Target, the small ribosomal subunit protein uS10m from Rhabditida: MDKLYSKVNLEVRGHDKAVLRSYTTFLQTACHHLSIQCTPVEILGYIRWIQPLLRSKFVHKKYKLHYETRTYIRRMSIKNVTGSTMSTFLEYIERNIPEGVAMKVNSEEIVDLPPMIKNSMQKLIGN

Starting design, a 68-residue minibinder: QRFSFEEVVRRFGGPWPPADAPAPDAPPPPGNRIGDLYFARQPGSNLVYVFEQVARDELELLRVRRRQ

Modelled complex:
Amino acid sequence: MDKLYSKVNLEVRGHDKAVLRSYTTFLQTACHHLSIQCTPVEILGYIRWIQPLLRSKFVHKKYKLHYETRTYIRRMSIKNVTGSTMSTFLEYIERNIPEGVAMKVNSEEIVDLPPMIKNSMQKLIGN
Amino acid sequence: QRFSFEEVVRRFGGPWPPADAPAPDAPPPPGNRIGDLYFARQPGSNLVYVFEQVARDELELLRVRRRQ
């Protein structure tokens, strides 16, 4: 029995905004080529990292520690994919991840309930 | 081999885990789930590392792919 995923959440992070835009466009295109239902890309802005000189004894408060790193974040989801389709999709997109990009994949699988619980749920739904 | 999130960040860089600074007083983000996959490609590398979260702070390396 092939697995069924109701939703697969993709979150990409990186330090280059243009690279993230390009990769999320690639993700959308890949979904369309594989006939996968996907959501629009959600642009979440960025997280600031301030990079102090750790273990440095600098006491210049005017210094401000201006070495800033930004981590941009985008999200999208795909819906109603089988495990076989998900495996194909993952292999394709992971081979095309740009430099400096990290991606988290969270899958929400539909699993069979034990028969007793499944039957009770069907009664509640009015089956 | 299993790695902590700190080890993955240190060795592969980037924004892992997603929470990296104390958040303001806001609802906590959805936690990482066992089974979540984390993909990373370091600058200057043709390799993509794929990890699966197997416990709260344990990631297992599943595979390494070469960029095509």
């Amino acid at each position: 029995m092939d697995k069924l995923y109701s939703k697969v959440n993709l979150e990409v992070r990186g330090h280059d905004k243009a690279v993230l835009r390009s990769y999320t466009t690639f993700l959308q295109t890949a979904c369309h080529h594989l006939s996968i239902q996907c959501t629009p890309v959600e642009i979440l802005g960025y997280i600031r990292w301030i990079q102090p000189l750790l273990r440095s004894k600098f006491v210049h408060k005017k210094y401000k520690l201006h070495y800033e790193t930004r981590t941009y974040i985008r999200r999208m989801s795909i819906k109603n994919v089988t495990g076989s389709t998900m495996s194909t999709f993952l292999e394709y997109i992971e081979r095309n991840i740009p430099e400096g990009v990290a991606m988290k994949v969270n899958s929400e699988e539909i699993v069979d309930l034990p028969p007793m619980i499944k039957n009770s749920m069907q009664k509640l739904i009015g089956n | 081999q299993r790695f902590s999130f700190e080890e993955v960040v240190r060795r592969f860089g980037g924004p892992w885990p997603p929470a990296d600074a104390p958040a303001p007083d806001a609802p906590p983000p959805p936690g990482n789930r066992i089974g979540d996959l984390y993909f990373a490609r370091q600058p200057g590398s043709n390799l993509v590392y794929v990890f699966e979260q197997v416990a709260r702070d344990e990631l297992e390396l599943l595979r390494v792919r070469r960029r095509q």

The site centred on a target strand running from Gly100 to Asn106, which paired with the binder's first strand through the backbones of binder Leu37, Phe39 and Arg41. A binder loop carrying Pro15 and Trp16 covered target Ala102, while the binder's later strands reached target Ile97 and the helix bearing target Glu94 and Arg95.

All structures and binding outcomes here were predicted by computation, and none was measured experimentally. Each variant was made from the running best and compared with it. Residues belong to the binder unless marked as the target's.

## Variant 1

Pro15Tyr/Asn32Ser ranked higher than the start and became the running best. Pro15 had rested against target Arg13, Thr71 and Ala102. The tyrosine lay against target Arg13 and Gly14 and hydrogen-bonded to the backbone of target Gly100. At loop position 32, serine gave up asparagine's hydrogen bond to target Lys104. A broad ring with a polar tip plausibly suited position 15, although the changes were not tested separately.

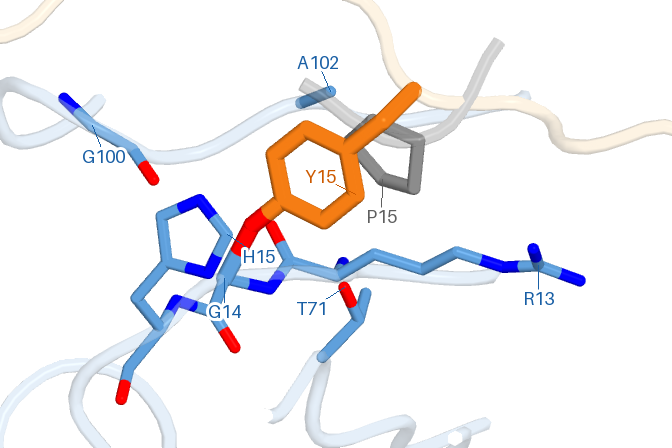
Pro15Tyr beside target Arg13, Gly14 and Gly100, with the old side chain gray, the new one orange and target residues blue. Each close-up shows one of several predicted models, with close polar atoms joined by dashes; a bond that most other predictions lack is treated as absent in the text.

## Variant 2

Leu37Phe/Arg41Met/Pro43Arg ranked far lower, and the binder could not be placed reliably. Previously, Leu37 had paired with target Val105, Pro43 had touched target Gly100, and Arg41 had stretched along target Ile97, Pro98 and Glu99. Methionine cannot reproduce arginine's hydrogen bond to the target Ile97 backbone, which may have contributed.

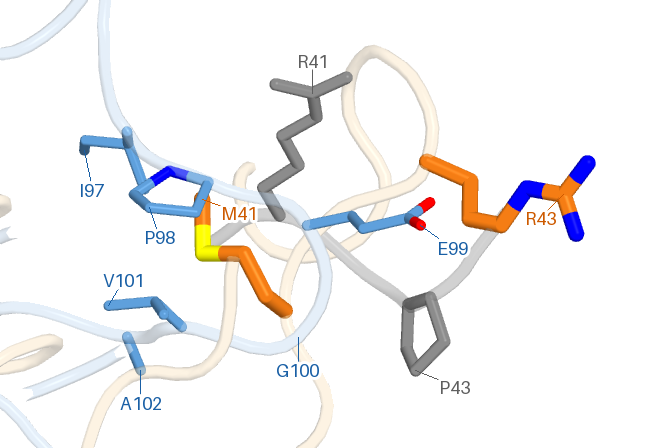
Arg41Met/Pro43Arg laid onto the earlier design's pose, beside target Ile97 through Ala102.

## Variant 3

Pro17Gly/Leu37Arg ranked far below the running best. Loop residue Pro17 had leaned on target Trp49, whereas glycine only grazed target Thr71, and neighbouring Trp16 lost contact with target Met103 and Lys104. Arg37 kept the backbone bond to target Val105. Glycine may have loosened the loop, and arginine may have been a poor match for nonpolar surroundings.

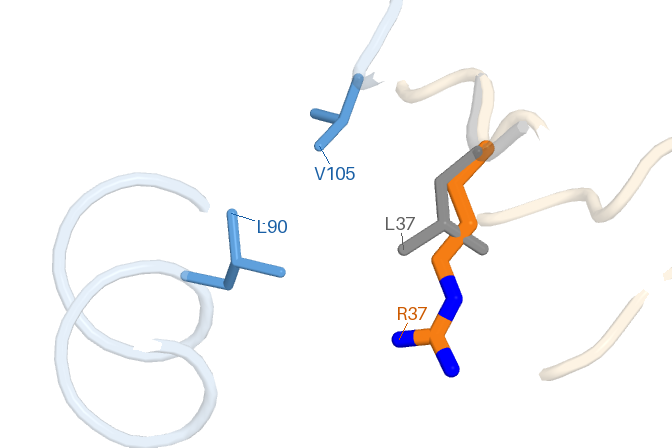
Leu37Arg with target Leu90 and Val105.

## Variant 4

With Trp16Phe/Leu37Arg, the design ranked lower. The smaller ring at position 16 stayed against target Arg13, Ala102 and Lys104 but no longer reached target Glu11 or Met103. Arg37 again preserved the strand pairing. Since this drop was milder than in variant 3, Trp16Phe appeared less costly than Pro17Gly alongside the same arginine.

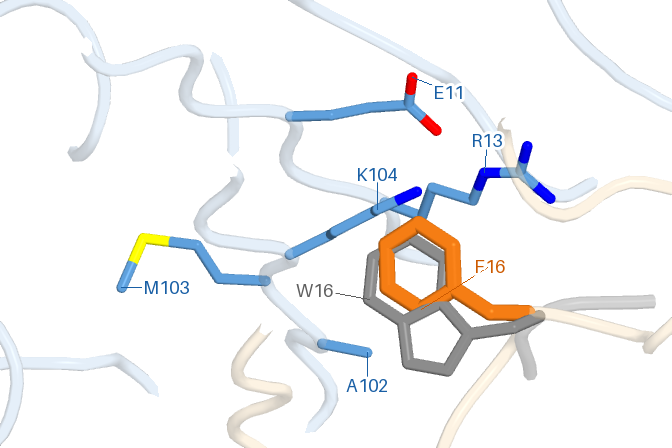
Trp16Phe among target Glu11, Arg13, Ala102, Met103 and Lys104.

## Variant 5

Leu37Tyr/Tyr38Asp ranked much lower and yielded no dependable model of the complex. Both positions lay in the pairing strand, where Leu37 had bonded to the target Val105 backbone and Tyr38 had lain against target Lys104. Aspartate offers a charge complementary to lysine, but it lacks the ring's surface and generally favors strands less, so it may have unsettled the pairing.

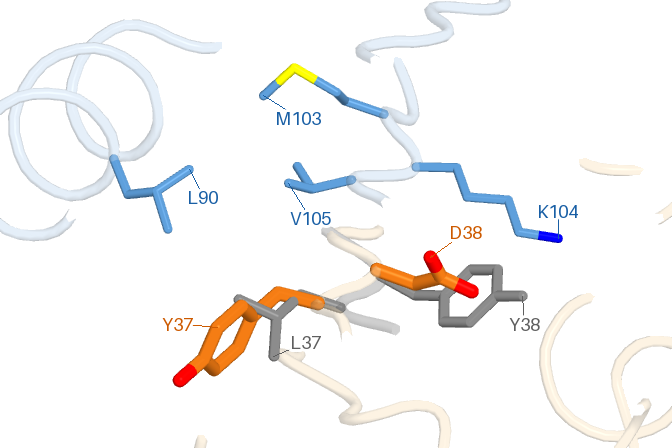
Leu37Tyr/Tyr38Asp near target Leu90, Met103, Lys104 and Val105.

## Variant 6

Ser32Asp/Val48Tyr/Arg67Gln ranked lower. In the second strand, Val48 had touched target Ile97; tyrosine kept that contact, reached target Arg95 and hydrogen-bonded to target Glu94. Near the binder's end, Gln67 bonded to the backbone of target Arg95, a residue Arg67 had only brushed. Asp32 lost serine's faint contact with target Lys104. The contacts mostly improved and did not explain the drop.

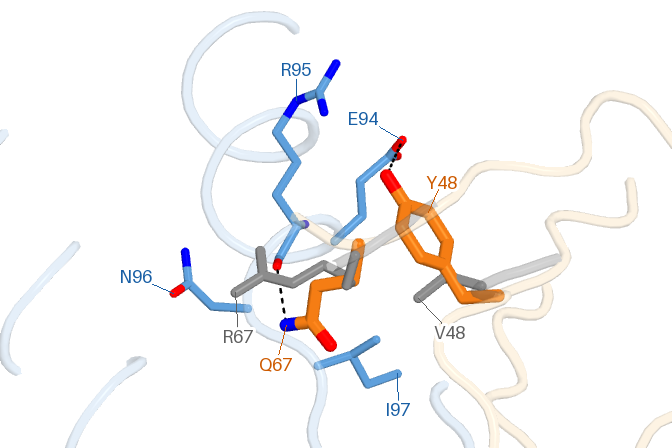
Val48Tyr/Arg67Gln beside target Glu94, Arg95, Asn96 and Ile97.

## Variant 7

Gly31Lys/Arg67Asn ranked higher, and both changes were carried forward. Where Arg67 had skimmed target Arg95 and Asn96, asparagine settled against target Arg95 and hydrogen-bonded to the backbones of target Glu94 and Arg95. Loop position 31 remained marginal to target Lys104, while Tyr15 gained a backbone hydrogen bond to target Arg13. Removing a positive charge beside target Arg95 may have helped, though that change was not isolated.

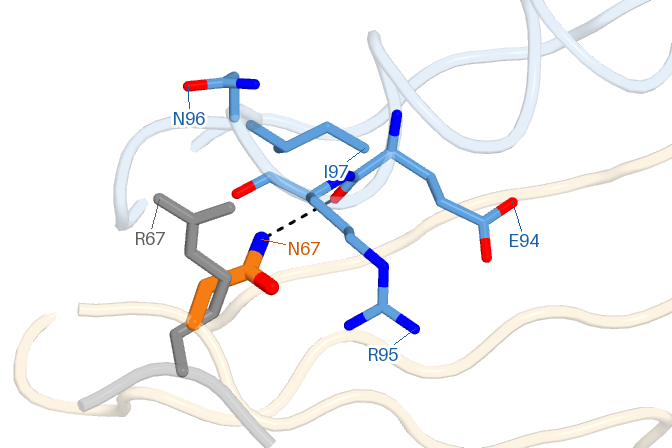
Arg67Asn with target Glu94 through Ile97.

## Variant 8

Arg33Lys/Leu37Gly ranked far lower than the new running best, with the binder's placement left uncertain. Loop residue Arg33 had hydrogen-bonded to the target Ser107 backbone, just beyond the pairing of Leu37 with target Val105. Lysine keeps the charge but changes the bonding geometry, and glycine makes a strand more flexible. Either could have weakened this end of the modelled interface.

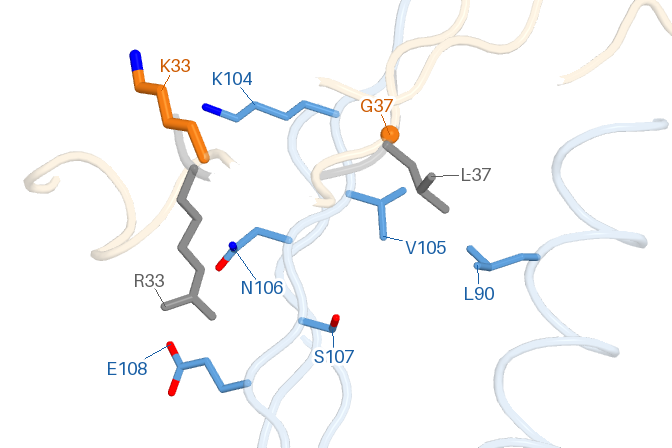
Arg33Lys/Leu37Gly near target Leu90 and Lys104 through Glu108.

## Variant 9

A far lower rank followed Asp36Ser/Tyr38Glu. In the first strand, serine retained the hydrogen bond to target Asn106 but lost aspartate's packing and its salt bridge to target Lys104. Glu38 scarcely reached that lysine, which the tyrosine had lain against. New backbone bonds from Lys31 and Arg33 to target Val111 and Glu109 apparently did not compensate.

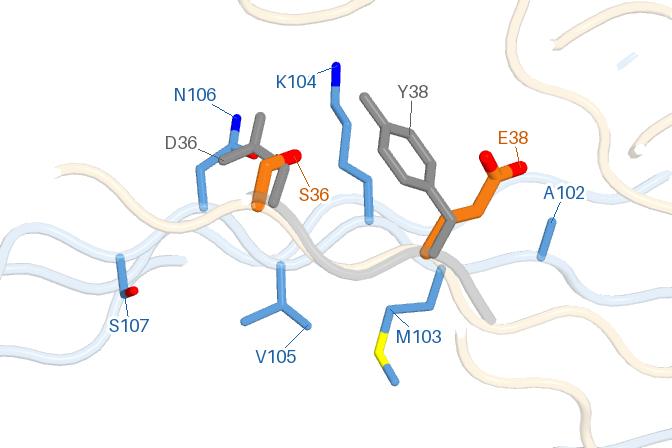
Asp36Ser/Tyr38Glu along target Ala102 through Ser107.

## Variant 10

Pro17Val/Lys31Glu ranked about level with the running best and was not kept. Valine took over proline's contact with target Trp49, although Pro18 lost its own and Tyr15 lost its backbone bond to target Arg13. Position 31 stayed at the fringe of target Lys104 despite the charge reversal, suggesting that its charge mattered little.

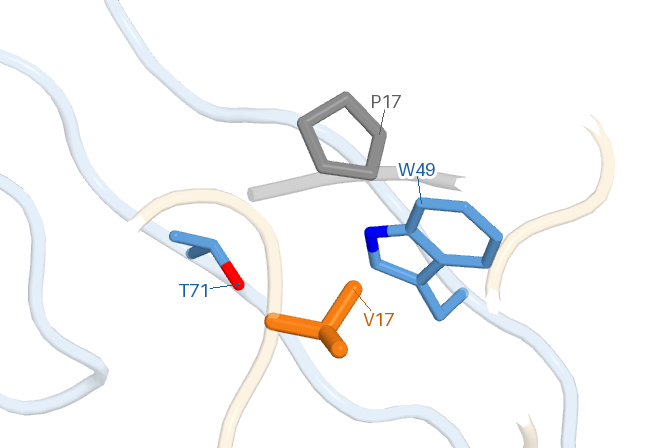
Pro17Val with target Trp49 and Thr71, the old binder laid onto the new pose.

## Variant 11

Lys31Leu/Ser32Val ranked much lower. Both loop positions had only grazed target Lys104. Now Leu31 contacted target Leu113 and paired with target Val111, Val32 met target Glu108, and Arg33 formed a salt bridge with target Glu109. The binder shifted, separating Tyr15 from target Arg13 and Ala102, and Pro18 from target Trp49. The nonpolar pair may have drawn it away from more useful packing.

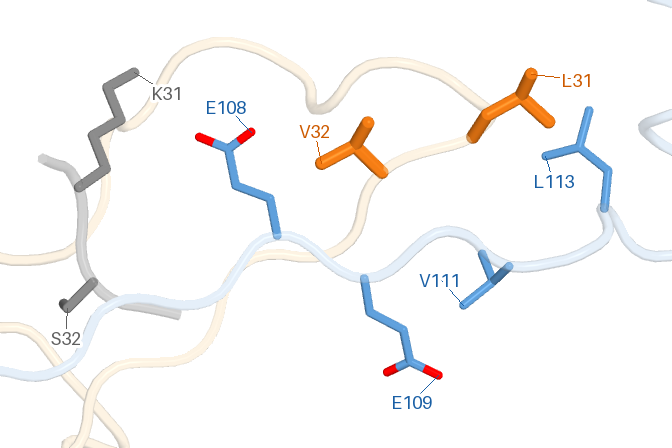
Lys31Leu/Ser32Val with target Glu108, Glu109, Val111 and Leu113, the old binder laid onto the new pose.

## Variant 12

The design carrying Phe39Tyr/Arg41His ranked lower. Tyr39 kept phenylalanine's contacts with target Glu94, Ile97, Met103 and Val105 and added a hydrogen bond to the glutamate. His41 preserved arginine's contacts and added bonds to the backbones of target Pro98 and Glu99. Nothing in these strand contacts explained the result, though farther away Asn67 lost its bond to target Glu94 and its packing against target Arg95.

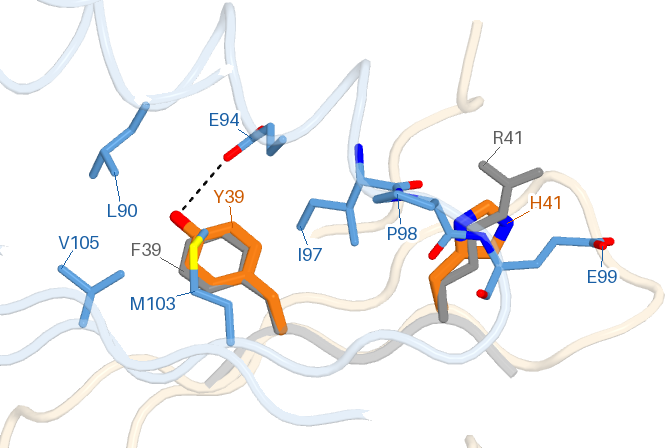
Phe39Tyr/Arg41His among target Glu94, Ile97, Pro98, Glu99, Met103 and Val105.

## Variant 13

Trp16Ile/Arg41Lys ranked lower. Isoleucine lost tryptophan's contact with target Ala102. Lys41 only brushed the target's Ile97 to Glu99 loop, without arginine's hydrogen bond there or its backbone pairing with target Gly100 and Val101. Pro43 also came away from target Gly100. Positive charge alone therefore seemed insufficient to hold position 41 in place.

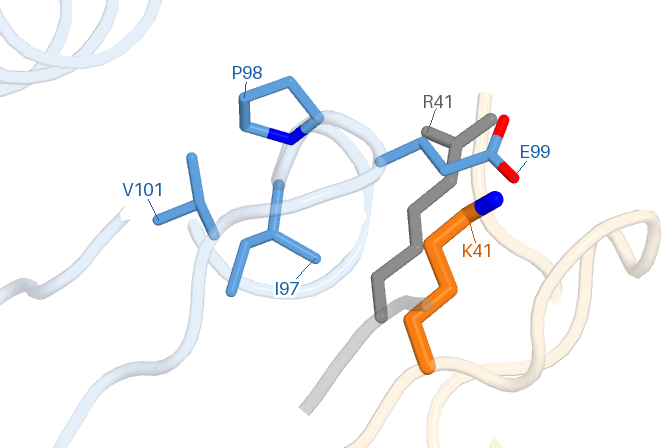
Arg41Lys beside target Ile97, Pro98, Glu99 and Val101.

## Variant 14

Pro22Asp/Asp25Ile/Asp36Tyr fell far lower in the ranking. Tyr36 touched target Asn106 but lost aspartate's hydrogen bond to it and its contacts with target Lys104. Loop position 22, previously clear of the target, now formed a salt bridge with that lysine, while position 25 remained uninvolved. A bulky ring may have fitted position 36 poorly, although effects on the binder's own loop could not be excluded.

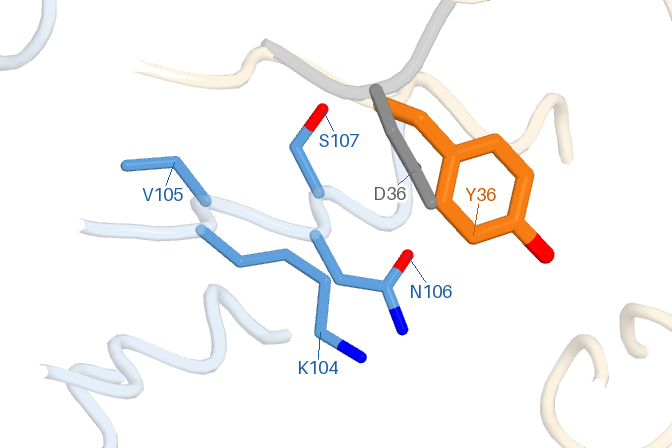
Asp36Tyr with target Lys104 through Ser107.

## Variant 15

Tyr15Phe/Pro17Ser/Arg41Glu ranked far lower. Phe15 retained most of tyrosine's packing but lost target Thr71 and the backbone bond to target Arg13. Ser17 still met target Trp49, though Pro18 no longer did. Glu41 touched target Glu99 and bonded to target Gly100, but arginine's backbone pairing was gone. Placing an acid beside target Glu99 was one likely penalty.

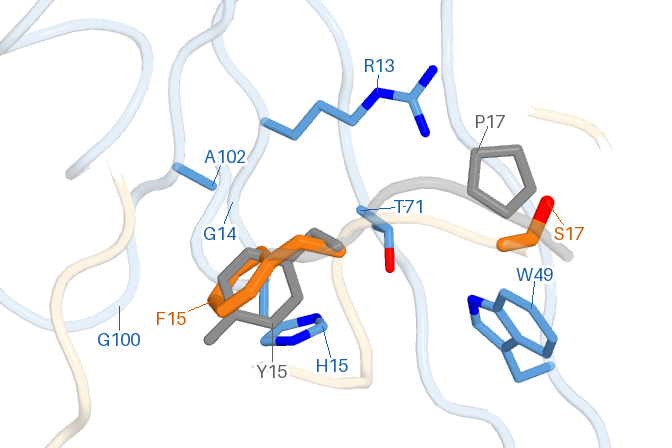
Tyr15Phe/Pro17Ser among target Arg13, Trp49, Thr71, Gly100 and Ala102.

## Variant 16

Trp16Ile/Pro30Arg/Phe39Met left the rank essentially unchanged, so the running best stayed. Ile16 again lost target Ala102, and loop position 30 went from faint contacts with target Glu11 and Lys104 to placing a like charge near target Arg75. Met39 kept the strand pairing and phenylalanine's packing partners except target Val105. New contacts from Val50, Arg65 and Gln68 to the target helix may have offset these losses. The tolerance of Ile16 here pointed toward Arg41Lys as the likelier problem in variant 13.

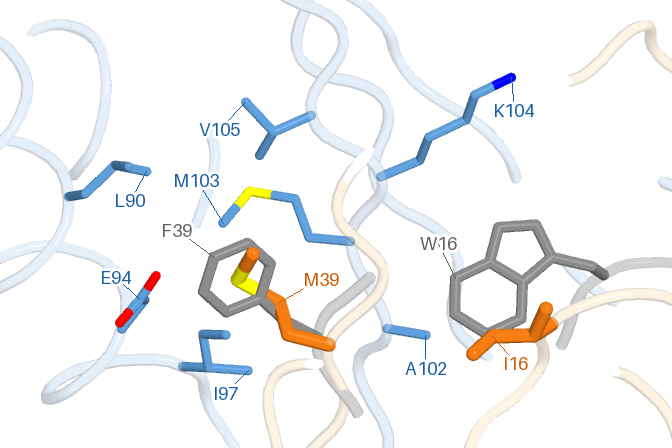
Trp16Ile/Phe39Met near target Glu94, Ile97 and Ala102 through Val105.

## Variant 17

Tyr15Glu/Arg33Gln/Leu37Met ranked below the running best. Of tyrosine's broad footprint, glutamate retained only contacts with target Arg13 and Ala102. Gln33 lost arginine's bond to the target Ser107 backbone. Met37 kept the pairing with target Val105 and reached target Leu90, so the losses in the loops offered the more evident explanation.

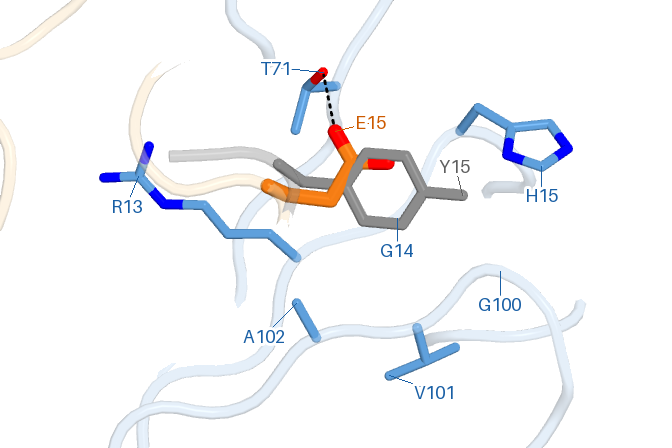
Tyr15Glu with target Arg13, Gly14, His15, Thr71 and Gly100 through Ala102.

## Variant 18

With Arg33Tyr/Arg41Tyr, the design ranked far lower and no trustworthy binding arrangement emerged. The arginines had bonded to target backbone at opposite ends of the paired strand, Arg33 at target Ser107 and Arg41 at target Ile97. Rigid rings may have been unable to replace these long, flexible hydrogen-bond donors.

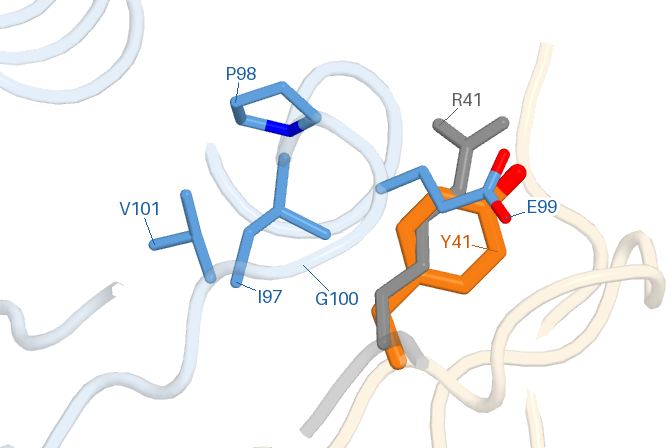
Arg41Tyr beside target Ile97 through Val101.

## Variant 19

Lys31Gly/Ala40Leu/Asn67Leu ranked higher and became the running best. In the first strand, Leu40 rested against target Ala102, which alanine had hardly reached. Leu67 stayed against target Arg95 without asparagine's hydrogen bonds, and the restored Gly31 remained peripheral. Asp36 lost its salt bridge to target Lys104, and Phe39 its contact with target Ile97. Better nonpolar packing may have outweighed those losses, though no single change could be credited.

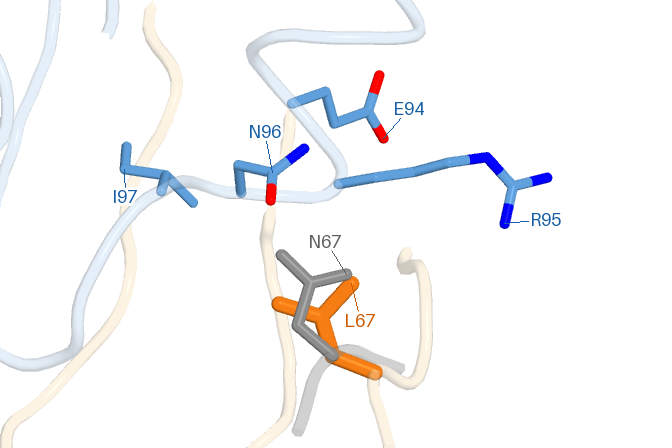
Asn67Leu with target Glu94, Arg95, Asn96 and Ile97.

## The overall best and what the target wants

Variant 19 was the best design and ranked far higher than the start, from which it differed by Pro15Tyr/Asn32Ser/Ala40Leu/Arg67Leu.

Final sequence: QRFSFEEVVRRFGGYWPPADAPAPDAPPPPGSRIGDLYFLRQPGSNLVYVFEQVARDELELLRVRRLQ

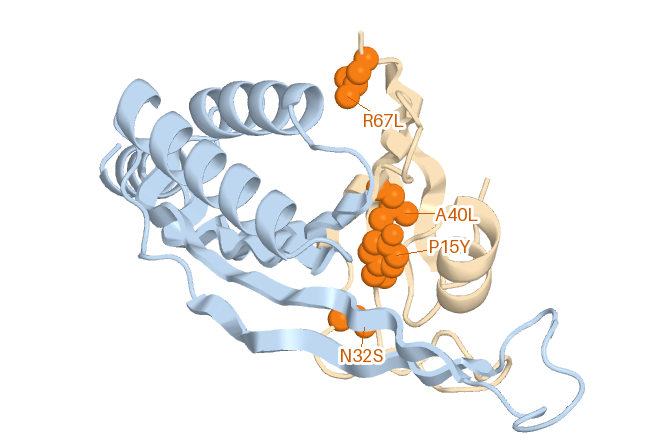
The whole final complex, with the target pale blue, the binder pale orange and side chains that differ from the start as orange spheres.

The predictions favored a binder strand, positions 36 to 41, paired with target Gly100 to Asn106. Because changes always came in groups, individual preferences remained inferences. The favored strand had aspartate at 36 beside target Lys104 and Asn106, leucine at 37, an aromatic ring at 38 against target Lys104, and nonpolar side chains at 39 and 40. Arginine at 41 lay along the adjoining target loop and bonded to its backbone. Every variant that replaced Asp36, Leu37, Tyr38 or Arg41 ranked lower, as did each that replaced nearby Arg33.

Around that strand, the predictions favored tyrosine at 15 between target Arg13 and Gly100, proline or valine at 17 near target Trp49, a small polar serine at 32, and an uncharged leucine or asparagine at 67 against target Arg95. Positions 16, 30 and 31 showed some latitude, and methionine was tolerated at 39.

The predictions argued against designs with acids at 15, 38 or 41, glycine at 17 or 37, or a nonpolar pair at 31 and 32. Extra hydrogen bonds alone were a poor guide to predicted binding: the variants that extended backbone pairing to target Glu109 and Val111 all lost contacts at the main site and ranked far lower.